# Substitutions in a minibinder against a Zetaproteobacteria acylphosphatase

A tyrosine on a helix of the target, an acylphosphatase from Zetaproteobacteria, lay at the heart of this site, touched by both helices of a 63-residue minibinder.

Target sequence: MAEYPVKESSLLARIHGRVQGVSFRYYTQSQAVRLGLRGWVRNMPDGSVEACFAGNEAQITMMKQWLQQGPSYASVEHVEFSPTTLPERCSGFSIRY

Starting binder sequence: SNEAERRPVSAAELEELRAFRRWMLSEVLRPAAESPSGEIRPEDREDFENFDRLVRRKERLNQ

Here is the predicted structure of the unmutated complex.
């Protein structure tokens, strides 16, 4: 039988806490690659981290769960999620500046 | 509190930290250093230096 394209959705996350200077962006990129997500992550001037990620429902759910904790040596206090769009031409998961 | 930074870690966790440091070198720092500008962005250098310091601390604690 023909395989259907998996439906993709996209989220924007804003992660607050002690999340800069602790390799948060790199751990996020590593996690996203492992899960098969597309998107990006960047440091924000206010000390927060912003990430955009696109994937299927299971991939999105796993990333949301991971972002609530982050890497061991960071301290995530609060995460805000909102729907967004990510252009299809964006492949992979990159660090933005 | 930095209590987690002062405690030894399992051998398996230490190897995971070392592997991640190698990953940062190979996927972030070396490509930036080998780029036309040769410049490593300050926030990437800061993240790596802090992470390297953490790994080296864990190596000493686990000896």
């Amino acid at each position: 039988m023909a395989e259907y394209p998996v439906k993709e959705s996209s989220l924007l996350a804003r992660i607050h806490g002690r999340v800069q200077g602790v390799s948060f962006r790199y751990y996020t990129q590593s996690q996203a690659v492992r899960l098969g997500l597309r998107g990006w992550v960047r440091n924000m001037p206010d000390g927060s981290v912003e990430a955009c990620f696109a994937g299927n429902e299971a991939q999105i759910t796993m990333m949301k769960q991971w972002l609530q904790q982050g890497p061991s040596y960071a301290s995530v206090e609060h995460v805000e999620f909102s729907p967004t769009t990510l252009p299809e031409r964006c492949s992979g998961f990159s660090i933005r500046y | 509190s930095n209590e987690a930074e002062r405690r030894p870690v399992s051998a398996a966790e230490l190897e995971e930290l070392r592997a991640f440091r190698r990953w940062m070198l190979s996927e972030v720092l070396r490509p930036a250093a080998e780029s036309p500008s040769g410049e490593i962005r300050p926030e990437d250098r800061e993240d790596f230096e802090n992470f390297d310091r953490l790994v080296r601390r864990k190596e000493r604690l686990n000896q």

That tyrosine was target Y26. Each step made one or two substitutions in the current lead, the best binder so far, and was judged against it. All structures and outcomes here are predictions from a model, and none has been checked by experiment.

## Step 1: K58F

Binder K58, in the second helix, rested against target Y73. Replacing it with phenylalanine was predicted to be severely damaging. The variant could not be placed reliably on the target, so no contacts explained the loss.

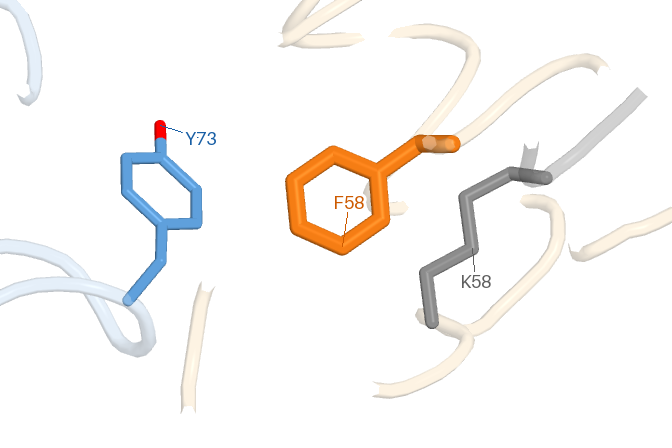
K58F beside target Y73, with the old side chain in gray, the new one in orange and the target in blue. The close-ups each come from a single predicted structure, whose polar contacts are dashed; the text counts only contacts that most of the models share.

## Step 2: E43D

Binder E43, in the second helix, touched target R25 and Y97, formed a salt bridge and a backbone hydrogen bond with R25, and hydrogen-bonded to target N43. Shortening it to aspartate was predicted to be advantageous, and this variant became the current lead.

D43 kept only the hydrogen bonds, but binder M24, E27 and E46 gained contacts with target S23, Y26 and G21, respectively. The shorter side chain may have let both helices settle more closely.

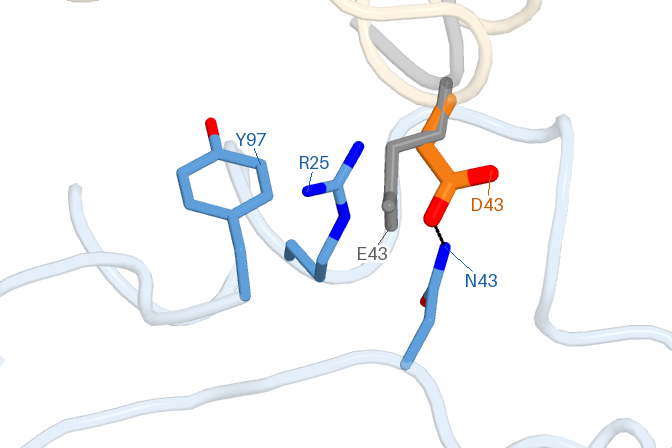
E43D with target R25, N43 and Y97.

## Step 3: E5D and L54F

Binder E5, in the N-terminal loop, and L54, in the second helix, both leaned on target Y73. The pair of substitutions came out behind in the prediction and was dropped.

F54 still reached Y73, but binder D5, A4 and K58 did not, and W23 left target Q29. These losses apparently outweighed added contacts from binder D44 and D47.

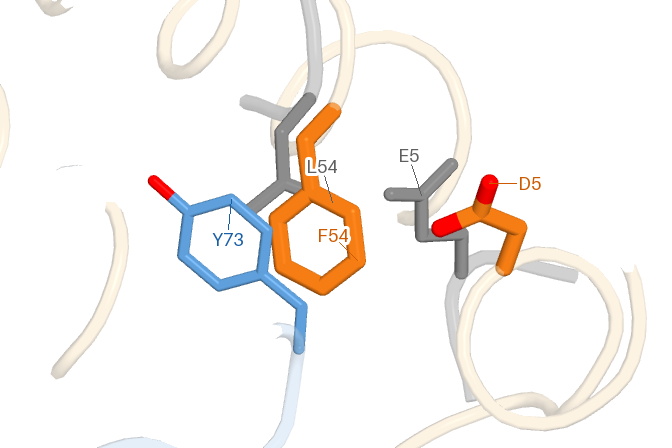
L54F and E5D with target Y73.

## Step 4: E27T and R41Y

Binder E27, in the first helix, lay against target Y26, while R41, in the connecting loop, met target Y97. The substitutions were predicted to be tolerated, leaving the lead unchanged. Threonine and tyrosine kept the same partners, suggesting that neither contact depended on charge.

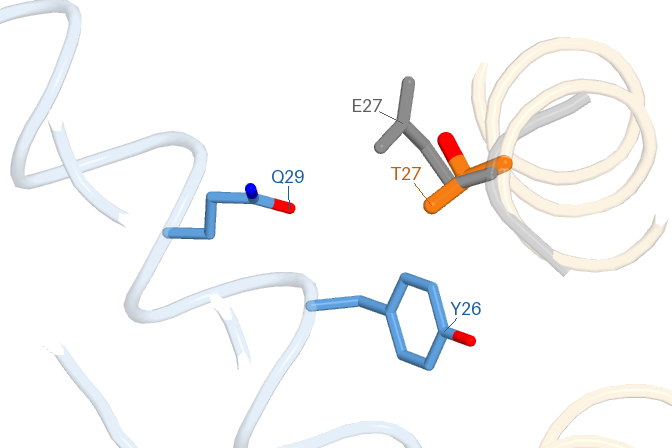
E27T with target Y26 and Q29.

## Step 5: E46L and N50T

In the second helix, binder E46 touched target G21, and N50 hydrogen-bonded to that glycine's backbone. Changing both brought a large predicted loss, with no dependable bound structure. Threonine may have been too short to replace the amide's bond, although the leucine could also have been responsible.

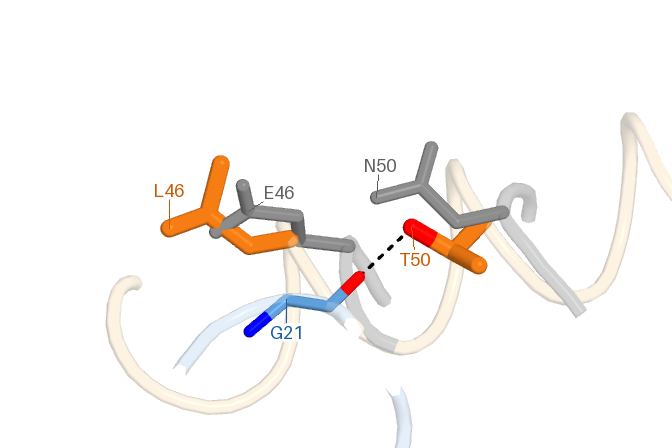
N50T and E46L with target G21.

## Step 6: E5D

Binder E5, which contacted target Y73, was now shortened alone. This was predicted to diminish binding sharply. D5 had no lasting partner, binder A4 and K58 left Y73, and E27 left target Y26. Reduced reach may have loosened this end of the binder in the lead as it then stood.

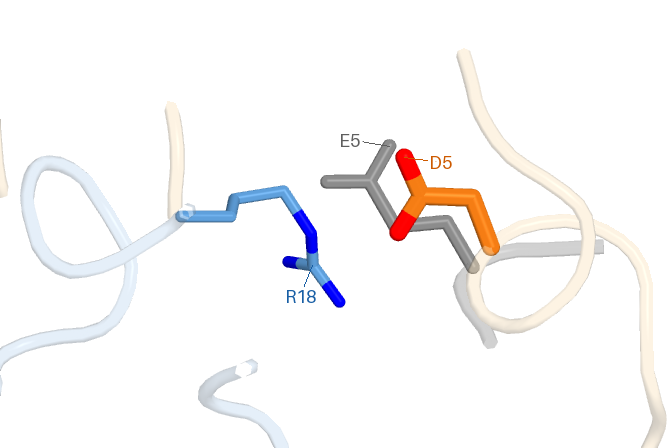
E5D with target R18, the old binder superimposed on the new pose.

## Step 7: E5D and P31H

Binder E5 lay against target Y73, while P31, in the first helix, only grazed target Y97. Together, the substitutions were predicted to stabilize the complex greatly, and both were carried into the current lead.

H31 hydrogen-bonded to target Y26 and Y97 and nestled against both and target I95; binder D44 also gained packing with Y26. D5 merely brushed Y73. Since E5D alone had fared badly, the gain pointed to histidine, whose ring offers both polar nitrogens and a flat face to neighboring tyrosines.

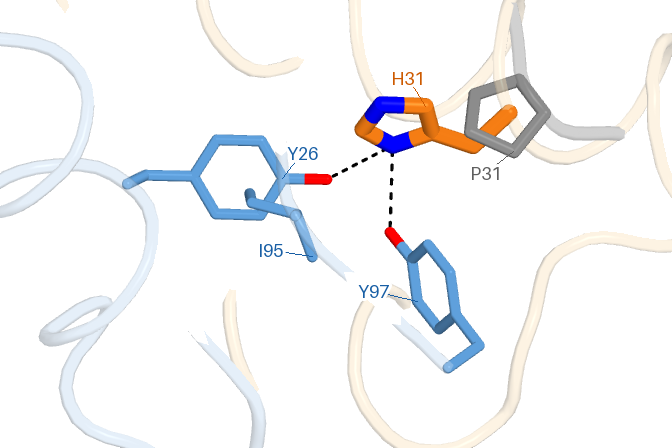
P31H with target Y26, I95 and Y97.

## Step 8: F20L and H31N

In the first helix, binder F20 spanned target Y26 and Y27, and H31 engaged target Y26, I95 and Y97. The double substitution came out far behind in the prediction.

L20 reached only Y27, while N31 kept both hydrogen bonds but none of the packing. Removing two rings probably left too little contact surface, though this step could not apportion the loss.

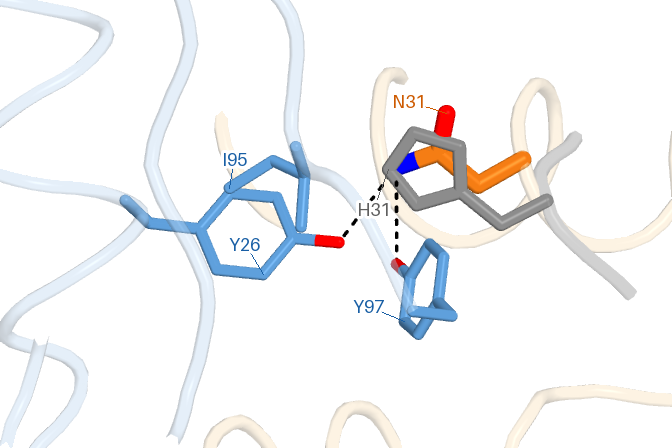
H31N with target Y26, I95 and Y97.

## Step 9: E27R and H31N

Binder E27 touched target Y26, and H31 bridged target Y26 and Y97 beside I95. This combination was predicted to be tolerated and was not adopted.

R27 stayed on Y26, and N31 made both hydrogen bonds and lay against Y97. Asparagine could apparently stand in for histidine here, with binder F20 intact, although arginine may have compensated.

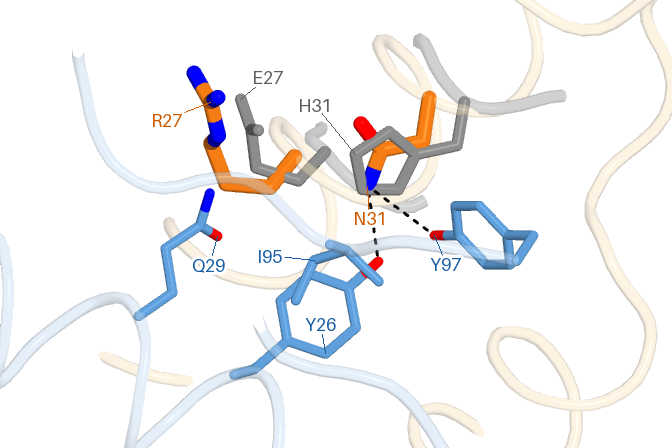
H31N and E27R with target Y26, Q29, I95 and Y97.

## Step 10: S26A and H31P

Binder S26, in the first helix, had no regular target partner, whereas H31 bonded to target Y26 and Y97. The substitutions were predicted to destabilize the complex badly.

Neither new residue held on to the target, and binder E27 lost Y26. Proline's side chain cannot hydrogen-bond, making it the likelier cause; apart from A26, this was the variant of step 6.

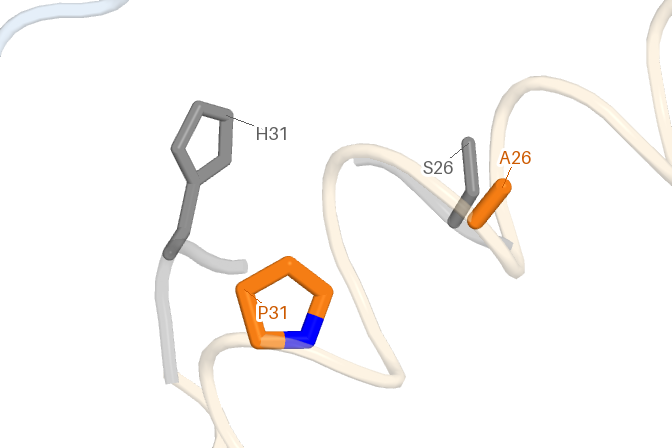
H31P and S26A, the old binder superimposed on the new pose, with no target residue near enough to draw.

## Step 11: M24Y

Binder M24, in the first helix, sat against target S23 and Y26. Tyrosine here gave a predicted loss.

Y24 kept both contacts and added a hydrogen bond to S23. However, binder F20 lost Y26, and binder D47 lost its bonds to the backbone of target V22 and S23. The rigid ring seemed to gain its bond at the expense of the surrounding fit.

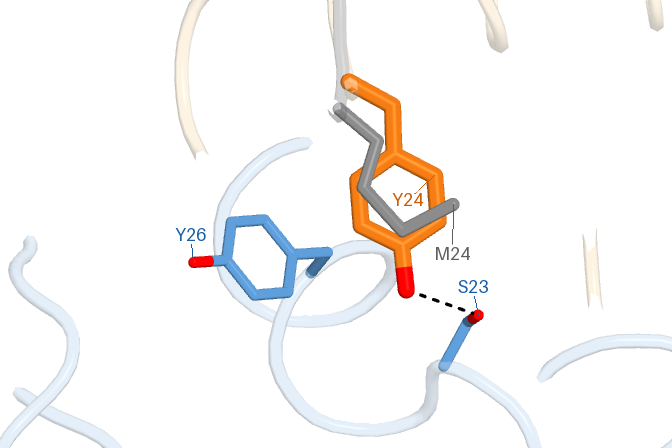
M24Y with target S23 and Y26.

## Step 12: R41E and E46W

Binder R41 contacted target Y97, and E46 contacted target G21. The variant came out level in the prediction, so the lead stood. E41 retained Y97 despite the reversed charge, and W46 covered target Q20 as well as G21. Neither position appeared to need its original charge.

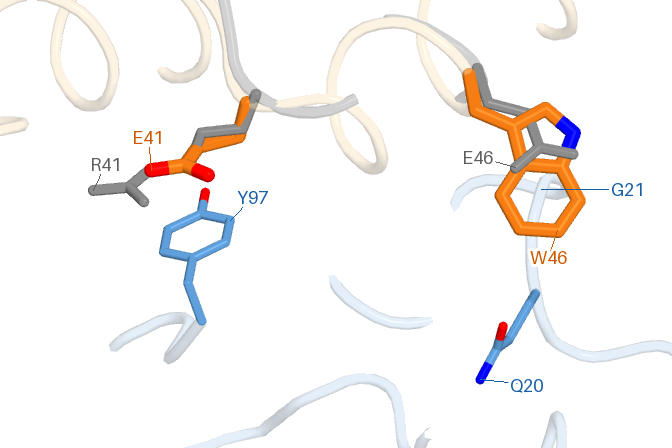
E46W and R41E with target Q20, G21 and Y97.

## Step 13: D43A

In the current lead, binder D43 hydrogen-bonded to target N43. Trimming it to alanine was predicted to be tolerated, without displacing the lead. A43 only skimmed target R25 and N43, suggesting that the bond was dispensable.

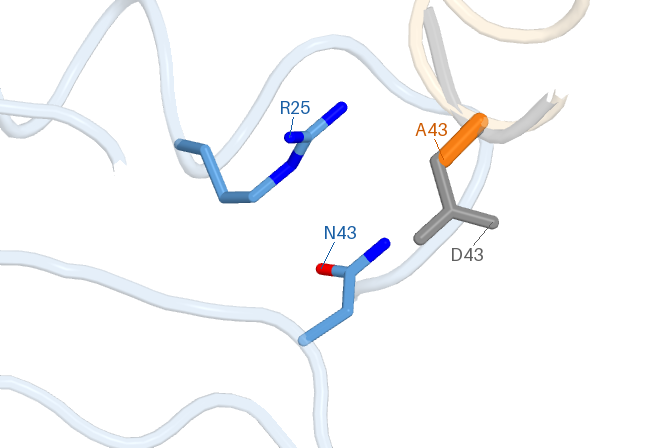
D43A with target R25 and N43.

## Step 14: D43E

Binder D43, bonded to target N43, was returned to glutamate. Predicted binding was essentially unchanged, and aspartate stayed.

E43 recovered its original contacts, including the salt bridge to target R25, so a longer set of contacts brought no net benefit. The advantage of aspartate in step 2 apparently did not persist once binder D5 and H31 were present.

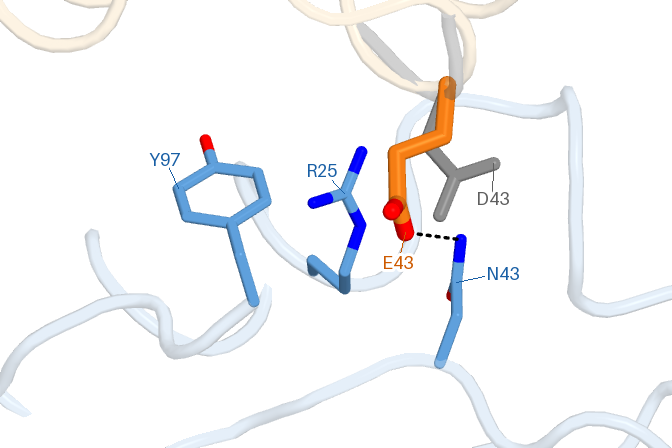
D43E with target R25, N43 and Y97.

## Step 15: R41F

Binder R41, resting on target Y97, was exchanged for phenylalanine. The substitution was predicted to be neutral and was not kept. F41 met Y97 as tyrosine and glutamate had, consistent with an undemanding contact from this loop.

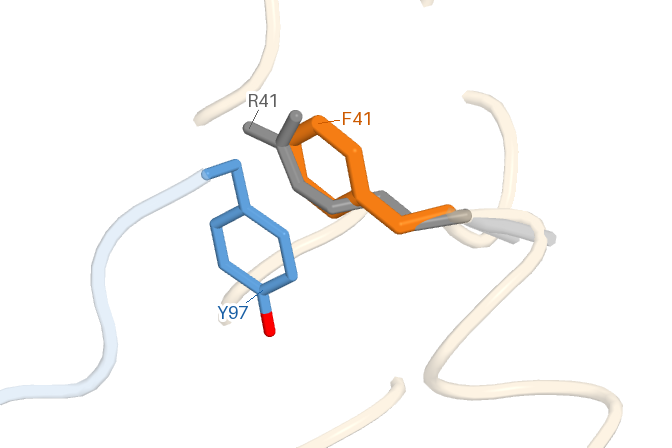
R41F with target Y97.

## Step 16: F20M and H31R

Binder F20 covered target Y26 and Y27, and H31 fitted against target Y26, I95 and Y97. Replacing both was predicted to be highly damaging. No reliable bound arrangement emerged. Flexible chains may have been poor replacements for the rings, but their effects could not be separated.

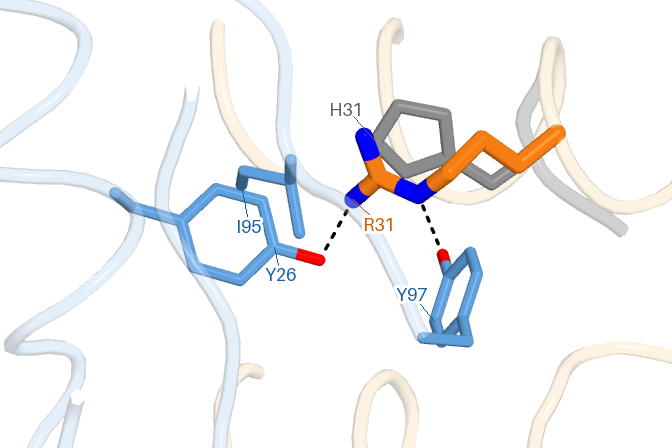
H31R with target Y26, I95 and Y97.

## Step 17: D44M and D47Q

Binder D44 and D47, in the second helix, both formed salt bridges with target R25. D44 also hydrogen-bonded to target Y26 and Y97, and D47 to the backbone of target G21, V22 and S23. A large predicted loss followed their replacement.

The variant's placement was uncertain. Backbone amides beside an arginine make a natural site for an anion, so losing one or both carboxylates was the likely cause.

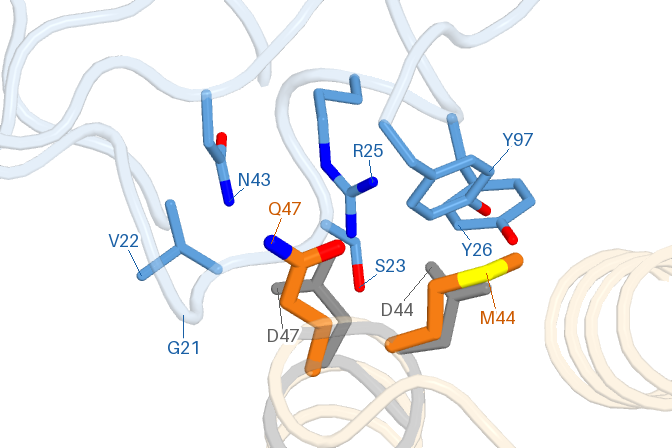
D47Q and D44M with target G21, V22, S23, R25, Y26, N43 and Y97, the variant superimposed on the earlier design's pose.

## Step 18: D43Y

Binder D43, the hydrogen-bond partner of target N43, became tyrosine. This was predicted to diminish binding greatly.

Y43 touched N43 without bonding to it. Binder H31 lost its bond to target Y26 and its contact with I95, and binder W23 left target Q29. Because alanine had been tolerated, bulk that shifted the binder was a likelier explanation than the missing bond to N43.

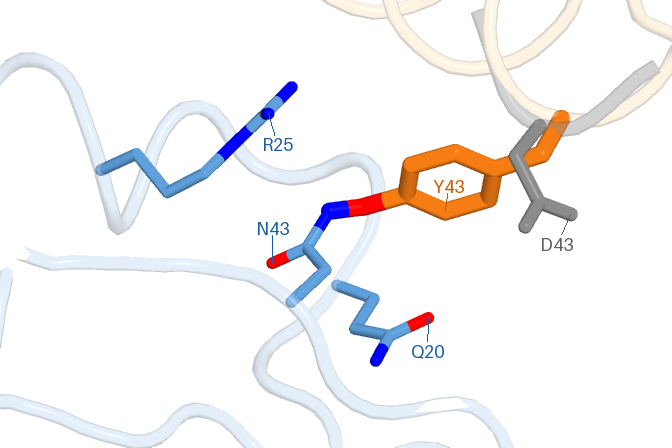
D43Y with target Q20, R25 and N43, the old binder superimposed on the new pose.

## Step 19: F20L

Binder F20, lying across target Y26 and Y27, was changed to leucine alone. The variant came out behind in the prediction, though less so than in step 8. L20 touched only Y27, suggesting that the broader aromatic ring helped span both tyrosines.

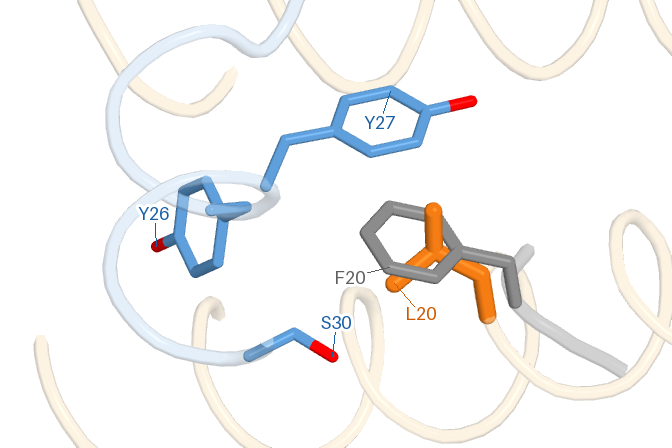
F20L with target Y26, Y27 and S30.

## The final design: E5D, P31H and E43D

The best design was the lead from step 7, which came out far ahead of the start in the prediction and had a confidently modelled interface.

Final binder sequence: SNEADRRPVSAAELEELRAFRRWMLSEVLRHAAESPSGEIRPDDREDFENFDRLVRRKERLNQ

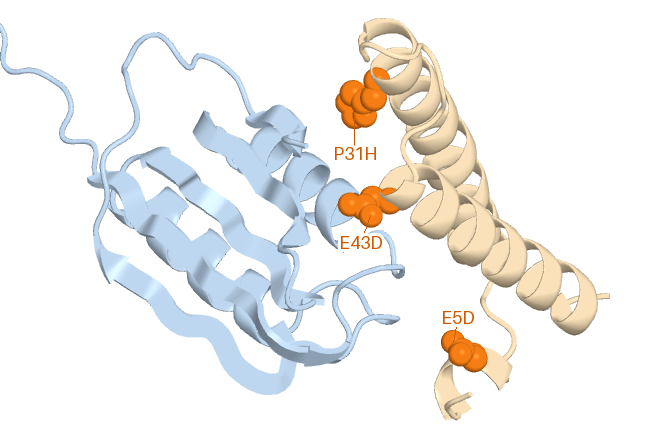
The whole final complex, with the target pale blue, the binder pale orange and side chains that differ from the start as orange spheres.

## What the predictions favored

The predictions favored a binder that surrounded target Y26 with W23, V28, an aromatic ring at position 20 and flexible methionine at 24. The clearest gain came with histidine at binder position 31, bonding to target Y26 and Y97; asparagine matched it only alongside E27R.

On the second helix, they favored aspartates at 44 and 47, facing target R25 and, for D47, the adjoining loop backbone, though these were changed only together. Binder N50 bonded to target G21, F51 met target Y27, and L54 and K58 met target Y73. Binder positions 27 and 41 accepted varied chemistry, 46 accepted tryptophan alongside R41E, and 43 accepted alanine or either acid.

The predictions argued against tyrosine at binder positions 24 and 43, phenylalanine at 58, leucine at 20 and proline at 31. They also disfavored E5D without P31H, and the pairs E46L with N50T and F20M with H31R. Overall, they favored compact polar groups and close packing around the target's tyrosines over added bulk that disturbed existing hydrogen bonds.